# Tuning a minibinder against a class I SAM-dependent methyltransferase

The target is a class I SAM-dependent methyltransferase from Actinomycetes.

Target sequence: MSGTHGLEGPVEPASPDPGYFDESYYETNGQLGDRPALRFYVRLVQRYGAAGPYFDFGCGTGHLLRRLSVLGPASGFEISEFSAARARETAPGCTVATSMDDIPDNSIRTLTAVHVVEHVDDATADRIIEVWRRALLPGGRLLVVTPDLGGRAHKMLGESWDGFSDPTHINLKSHGQWRRFFADRGLEVVVEGSDGMWNPPYADGARMWEGARFSVPAFVQFLAGRLLVPPGSGESSIFVLESR

Starting binder: MTEVEREILRLARRIAGSSNTVLSMRVVKYGSRYYARAKVEDRDGRRSFLSMVLVKDRRGKVQVEAHNRYPID

Co-folded model of the target and the binder:
Amino acid sequence: MSGTHGLEGPVEPASPDPGYFDESYYETNGQLGDRPALRFYVRLVQRYGAAGPYFDFGCGTGHLLRRLSVLGPASGFEISEFSAARARETAPGCTVATSMDDIPDNSIRTLTAVHVVEHVDDATADRIIEVWRRALLPGGRLLVVTPDLGGRAHKMLGESWDGFSDPTHINLKSHGQWRRFFADRGLEVVVEGSDGMWNPPYADGARMWEGARFSVPAFVQFLAGRLLVPPGSGESSIFVLESR
Amino acid sequence: MTEVEREILRLARRIAGSSNTVLSMRVVKYGSRYYARAKVEDRDGRRSFLSMVLVKDRRGKVQVEAHNRYPID
Repeated sequence: MSGTHGLEGPVEPASPDPGYFDESYYETNGQLGDRPALRFYVRLVQRYGAAGPYFDFGCGTGHLLRRLSVLGPASGFEISEFSAARARETAPGCTVATSMDDIPDNSIRTLTAVHVVEHVDDATADRIIEVWRRALLPGGRLLVVTPDLGGRAHKMLGESWDGFSDPTHINLKSHGQWRRFFADRGLEVVVEGSDGMWNPPYADGARMWEGARFSVPAFVQFLAGRLLVPPGSGESSIFVLESR
Repeated sequence: MTEVEREILRLARRIAGSSNTVLSMRVVKYGSRYYARAKVEDRDGRRSFLSMVLVKDRRGKVQVEAHNRYPID
């Protein structure tokens, strides 16, 4: 009895420019504001990264970029002019490029790409990785976060899994598939893991406390500021990669 | 349902194949591209999402730029 659910979106005459996401998209997908996960990613950058300069690829409205700028010189890339303008307000000392051509070669030691690669096909991801490899200094590192199609959250929630909530998630892979994809393109894993089961409930309402126990490893890892949850055990894959 | 959405549904059915039923579909537009996710069911009742990226050509005809399919369960 359905067939056209979700036919709405930011498709308006006064909508943001073609090819990217507006404020409504970020609100719908929980990425508009400063959220707890961003603090965790910054701690992972501090622990596993190669120090500054920092770069947030796909910085959206700039909240992770702002946090990176506290650690040292930071800049970002965001293809949406609307989102890039918001990012410059959020992180007012950071350069935000809107074209990949404007990202300098050999200029970055630590790059973040949080929820980027699932939005592009493999051919586009190839081009993006070429940009990353050219922009990174020798020994530079990347933090990549992307939904895990083979992860525990998907297996437990089925169609209700958060990774399926966004129609622009056109490129979902399991942890192993992403790992191979990156390795084949000269990005080797230094550290890998998962964000864990951070989005309860994972059980129905009357058993909410029992469902919350699945989130304990994610909570412990969040407090520790390091990757403790193994690959496949959460919502998203987390990769710390090094260019070869 | 708009004319574009009807065409996208037709393309989803074509890609899914005659042994699958399209149960529902969500479409959003960002810039010049449409992003569609169709829930499909095979003969055995197994469900998956068919994800598509689509553009209009110069004649206004909808073309599939990319597609992927994922098991729901």

Every structure and every effect on binding described here is a computed prediction, not a measurement.

## The binder's sheet and the target's loops

Is predicted binding preserved, improved or reduced by S24D + S51D? Greatly reduced, so the starting design remains the running best. Binder position 24 makes no steady contact before or after. Ser51, on the third strand, brushes the target's Pro167, His169 and Ile170, whereas Asp51 brushes only His169, and the binder shifts. A charge may be unwelcome beside this largely nonpolar patch, though either aspartate could be responsible.

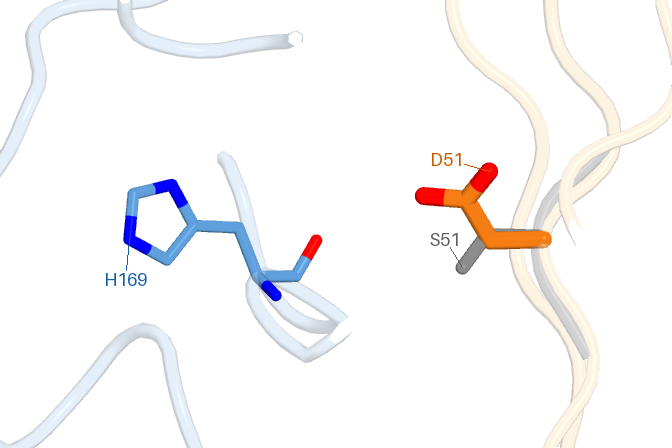
S51D near the target's His169, with the old binder laid onto the new pose, the old side chain gray, the new one orange and target residues blue. Only one of the repeated predictions is pictured each time, with dashes for its possible hydrogen bonds; the description keeps to bonds found in a majority of the models.

Does S51A + Y70M help, hurt or make no difference? It helps predicted binding, and both edits enter the running best. Ala51 packs against the target's Ile170, which serine only grazed. On the fourth strand, Met70 keeps Tyr70's contact with the target's Leu172 but gives up Leu149 and the hydrogen bonds to the backbone of Ile170, Asn171 and Leu172. As the pose adjusts, the binder's Pro71 takes up Leu149 and its Arg47 pairs with the target's Glu159. Better nonpolar fit may outweigh the lost bonds, but neither edit can claim the gain alone.

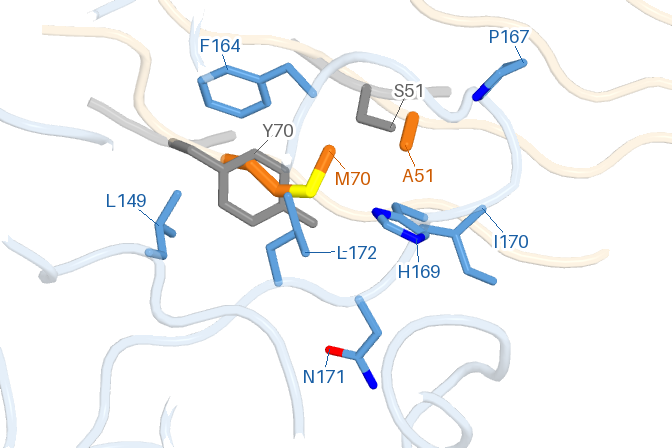
S51A + Y70M, with target residues including Leu149, Ile170, Asn171 and Leu172.

What does R33F + E65D do to affinity? Predicted affinity falls sharply, and the pair is dropped. The binder's Arg33 has no steady target contact, and its Glu65 only grazes the target's Asp121. The edited binder cannot be placed with confidence, and such sparse original contacts do not explain why.

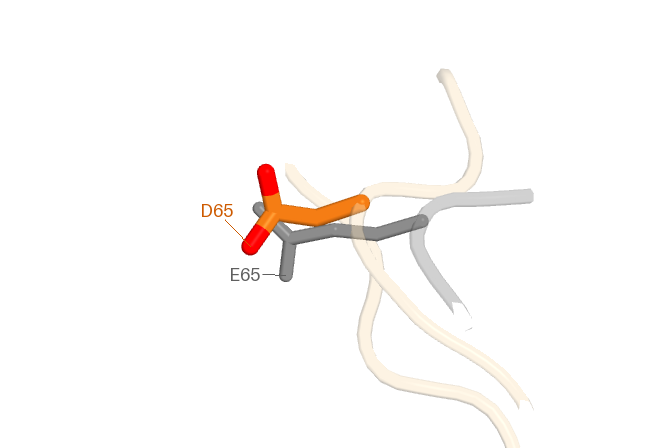
E65D, with no target residue near enough to be drawn.

How does binding fare after T2K + P71M? It is predicted to weaken, leaving the running best unchanged. Binder position 2 makes no steady contact as either residue. Pro71, in the binder's tail, packs against the target's Leu149, while Met71 merely skims Leu149, His154 and Phe164. The salt bridge from the binder's Arg47 to Glu159 also goes. A flexible methionine may hold the tail less firmly than proline does in this pose.

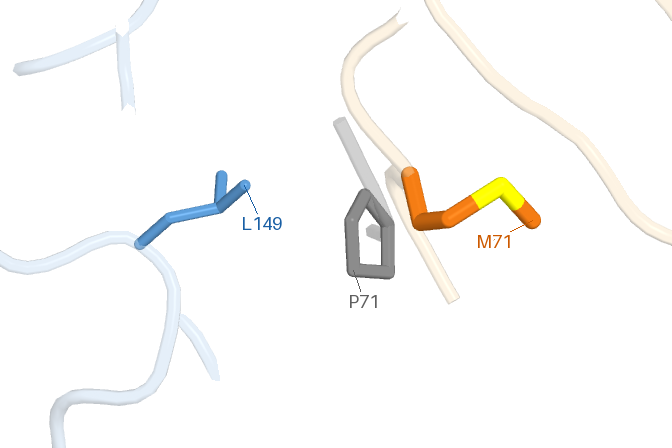
P71M beside the target's Leu149.

## The sheet's face, from Glu159 to Ile170 of the target

Is R37F + K39R helpful, harmful or neutral? Harmful, by prediction, and it is set aside. Arg37, on the binder's second strand, hydrogen-bonds to the backbone of the target's Phe164, Asp166 and His169. Phe37 packs against Phe164 and Pro167, but its ring cannot donate those bonds. Since Arg39 preserves Lys39's salt bridge to the target's Glu159, losing Arg37 seems the likelier cause.

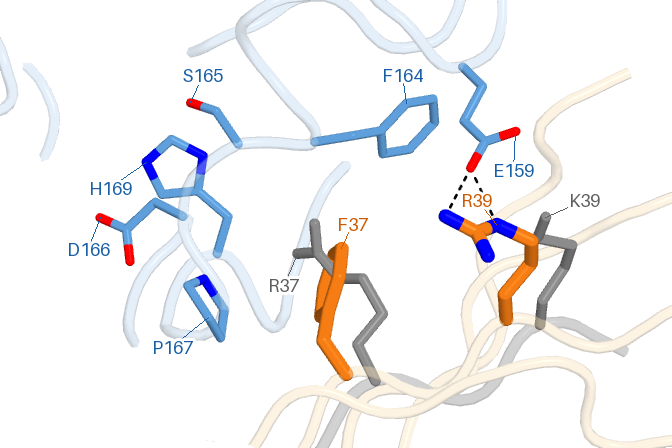
R37F + K39R, with target residues including Glu159, Phe164, Asp166, Pro167 and His169.

How does V4S + K39V affect affinity? Computed affinity drops steeply, so neither edit is kept. Position 4, in the binder's helix, has no steady target contact either way. Val39 is short and uncharged, and forfeits the salt bridge to the target's Glu159. The binder's Phe49 also leaves Glu159, and its Tyr35 leaves Ile170. These losses may contribute, but serine could also unsettle the binder's helix.

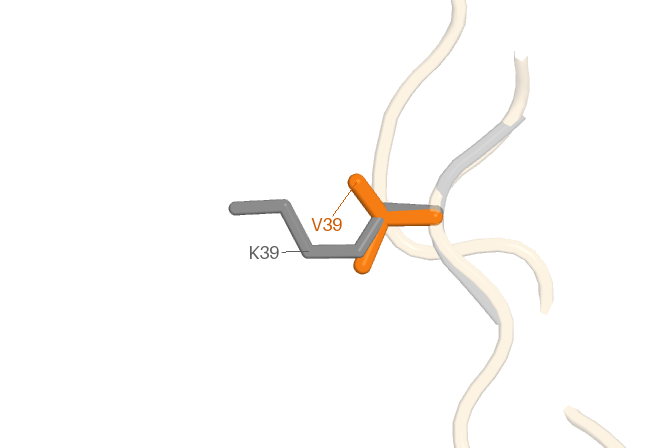
K39V, with the old binder laid onto the new pose and no target residue close enough to show.

Does Y30L + M70I preserve, improve or reduce binding? Predicted binding is roughly preserved, and the running best stands. On the first strand, Tyr30 packs against the target's Tyr20 and Thr168, while Leu30 meets Phe21, Tyr25 and Thr168. Ile70 adds the target's Leu149 and Ile170 to the Leu172 contact, but the binder's Arg37 loses its bond to His169. Both positions may tolerate different hydrophobic shapes, or gains and losses may cancel.

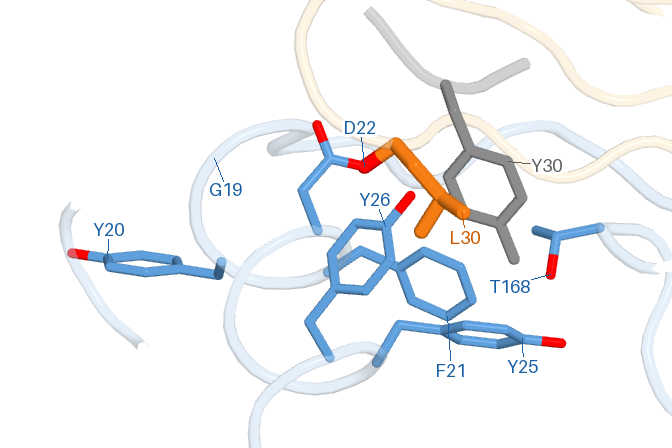
Y30L among target residues including Tyr20, Phe21, Tyr25 and Thr168.

Does Y35M + I72E help, hurt or leave things level? It hurts in the prediction and is not carried forward. On the second strand, Met35 keeps Tyr35's packing on the target's Pro167 and Thr168 but exchanges Ile170 for Tyr20. In the tail, Ile72 bonds through its backbone to the target's His154 and packs against Glu159, whereas Glu72 only brushes His154. Repulsion from Glu159 and loss of the tyrosine ring are both plausible costs.

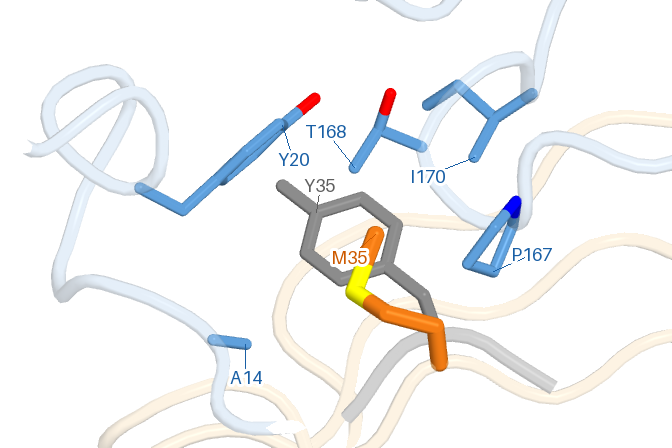
Y35M with the target's Ala14, Tyr20, Pro167, Thr168 and Ile170.

## The target's N-terminal stretch and the Pro167 loop

What happens to affinity with E5A + R33E? Predicted affinity decreases, and the edits are discarded. Glu5, in the binder's helix, grazes the target's Pro10 and Val11, while Ala5 packs against Leu7. Binder position 33 reverses its charge but still makes no steady contact. The pose shifts, yet the contacts offer no clear reason for the decline.

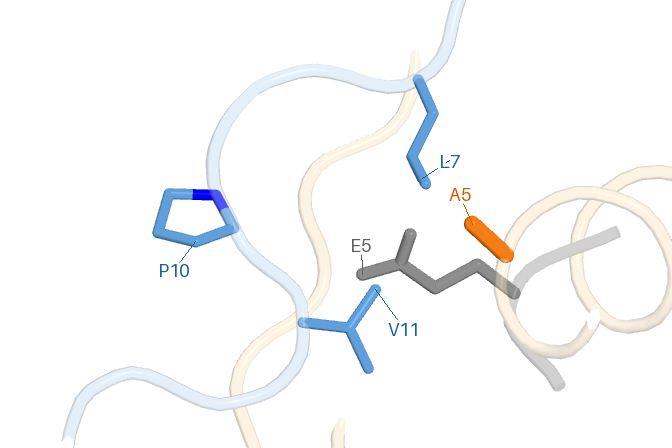
E5A near the target's Leu7, Pro10 and Val11.

Is binding maintained, strengthened or weakened by R26K + A51G? It is predicted to be much weaker, so the running best holds. Arg26, on the first strand, only skims the target's Ser165, while Lys26 packs against Pro167 and forms a salt bridge with Glu12. Gly51, lacking alanine's methyl group, hardly reaches the target's Ile170. The binder's Tyr35 also loses Ile170, and its Arg37 loses His169. Glycine may leave a gap and loosen the strand, at a cost the new salt bridge cannot repay.

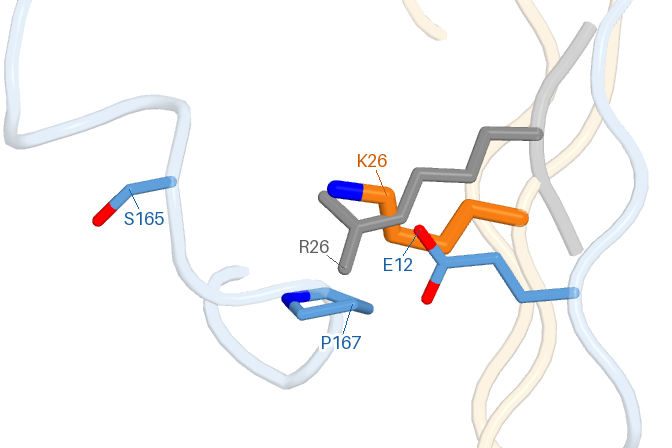
R26K with the target's Glu12, Ser165 and Pro167.

Is R26H + K29A a help, a hindrance or neither? A predicted hindrance, and it is not adopted. The binder's His26 packs against the target's Pro167, replacing arginine's glancing contact with Ser165. On the same strand, Ala29 loses Lys29's light touch on the target's Asp17. Removing two positive charges near an acidic stretch could matter, but the contacts do not settle it.

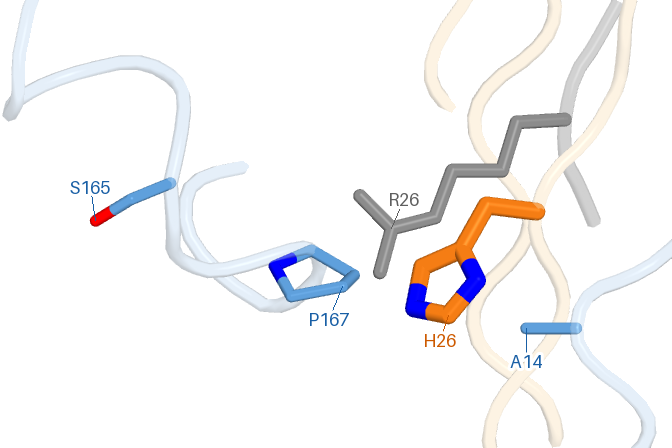
R26H with the target's Ala14, Ser165 and Pro167.

What effect does R37M + A51Q have on affinity? Modelled affinity falls a long way, and both edits are rejected. No reliable pose emerges, so only the old contacts can guide us. Methionine cannot reproduce the binder's Arg37 bonds to the target's backbone, and glutamine may be too large for the spot where Ala51 meets the target's Ile170. Either could account for the fall.

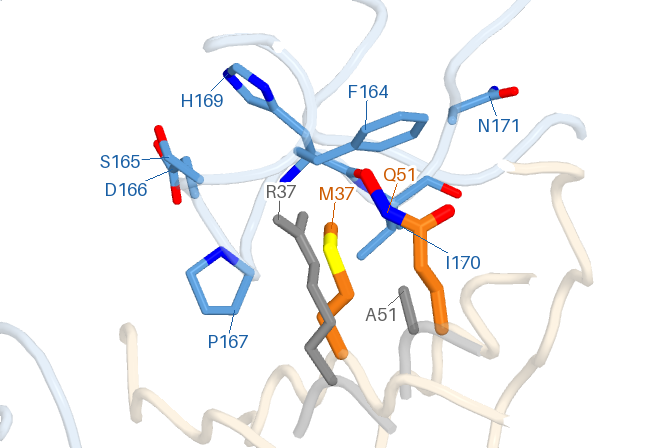
R37M + A51Q, with target residues including Phe164, Asp166, His169 and Ile170.

## The fourth strand and the target's Asp121 region

Is binding preserved, improved or reduced following N68Q + P71Y? Improved, according to the prediction, and this becomes the running best. The binder's Asn68 bonds to the backbone of the target's Ile170. Gln68, one carbon longer, instead bonds to both the backbone and side chain of Asp122, and packs against Asp121, Asp122, Ile170 and Asn171. Tyr71 trades proline's Leu149 packing for a bond from its own backbone to the target's Gln177. The binder's Arg47 and Phe49 let go of Glu159, and its Ile72 of His154. Glutamine's reach is an appealing explanation, although this round does not isolate it.

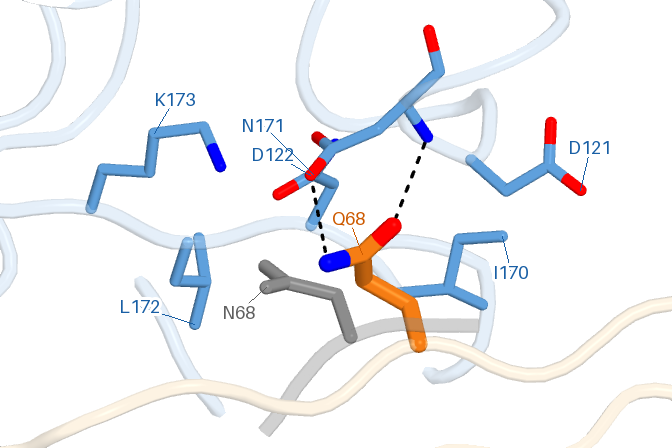
N68Q with target residues including Asp121, Asp122, Ile170 and Asn171.

Does Y30L + A66M help, hurt or change nothing? It helps predicted binding, and both edits join the running best. Tyr30 now packs against the target's Phe21, Tyr25 and Thr168, whereas Leu30 only brushes Pro167 and Thr168. Ala66 grazes the target's Asp121, but Met66 packs against Val120, Asp121 and Ile170, and the backbone of the binder's His67 gains a bond to Asp121. The binder's Lys39 loses its salt bridge and Tyr71 its Gln177 bond. Methionine covering a nonpolar patch probably helps, though Y30L's earlier neutral result came with a different partner and background.

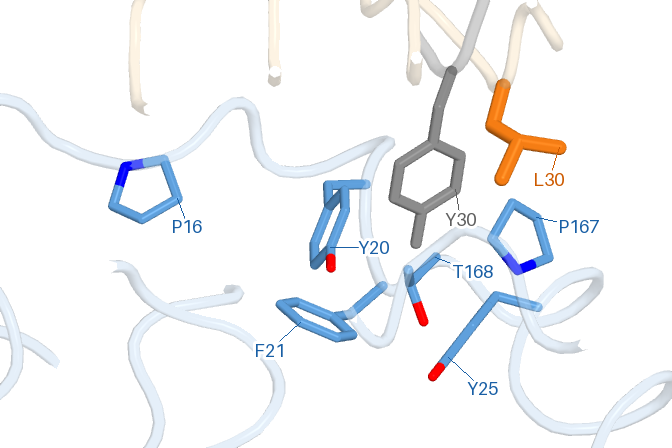
Y30L with target residues including Phe21, Tyr25, Pro167 and Thr168.

How does affinity respond to Y35L + H67Y? Predicted affinity decreases, and the running best stays. The binder's Leu35 packs against the target's Pro167 and Thr168, as Tyr35 does. Tyr67 loses His67's backbone bond to the target's Asp121 and bonds to the backbone of Gly3 instead. The links to the target's Glu159 and Gln177 return without rescuing the design. The Asp121 bond may be worth more, or leucine may cover the loop less well than a ring.

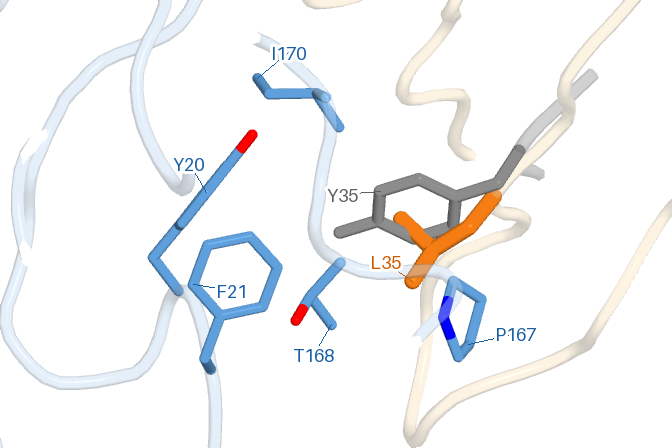
Y35L with the target's Tyr20, Phe21, Pro167, Thr168 and Ile170.

## What the target wants

The best design carries Y30L + S51A + A66M + N68Q + M70 in place of Tyr70 + P71Y. It is predicted to bind far better than the start, with a confidently modelled interface.

Best binder: MTEVEREILRLARRIAGSSNTVLSMRVVKLGSRYYARAKVEDRDGRRSFLAMVLVKDRRGKVQVEMHQRMYID

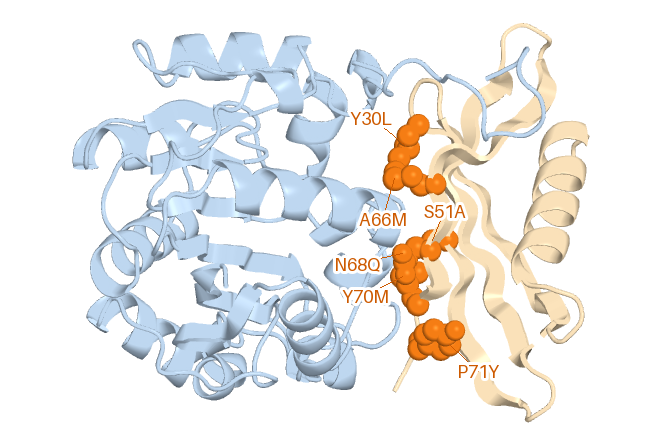
The whole final complex, with the target pale blue, the binder pale orange and side chains that differ from the start as orange spheres.

The predictions favor a sheet that grips the target's loop from Phe164 to Leu172 and reaches across to Val120, Asp121 and Asp122. Because edits come in pairs, each preference is an inference. Arginine at binder position 37 supplies hydrogen bonds to the loop's backbone. Nonpolar and aromatic residues surround it: the binder's Val28 and Tyr35 on Pro167, Phe49 on Phe164, and Ala51 and Val53 on Ile170. On the fourth strand, the predictions favor a long hydrophobic residue at 66, histidine at 67, glutamine at 68 to reach the target's Asp122, and a hydrophobic residue such as methionine at 70 against Leu172.

They argue against nonpolar replacements for the binder's Arg37, against aspartate, glycine or glutamine at 51, and against exchanging Tyr35 for methionine or leucine. Designs replacing the binder's Arg26 or Arg33 also fare worse, for unclear reasons. Salt bridges to the target's Glu159 appear optional, since the best design does without them.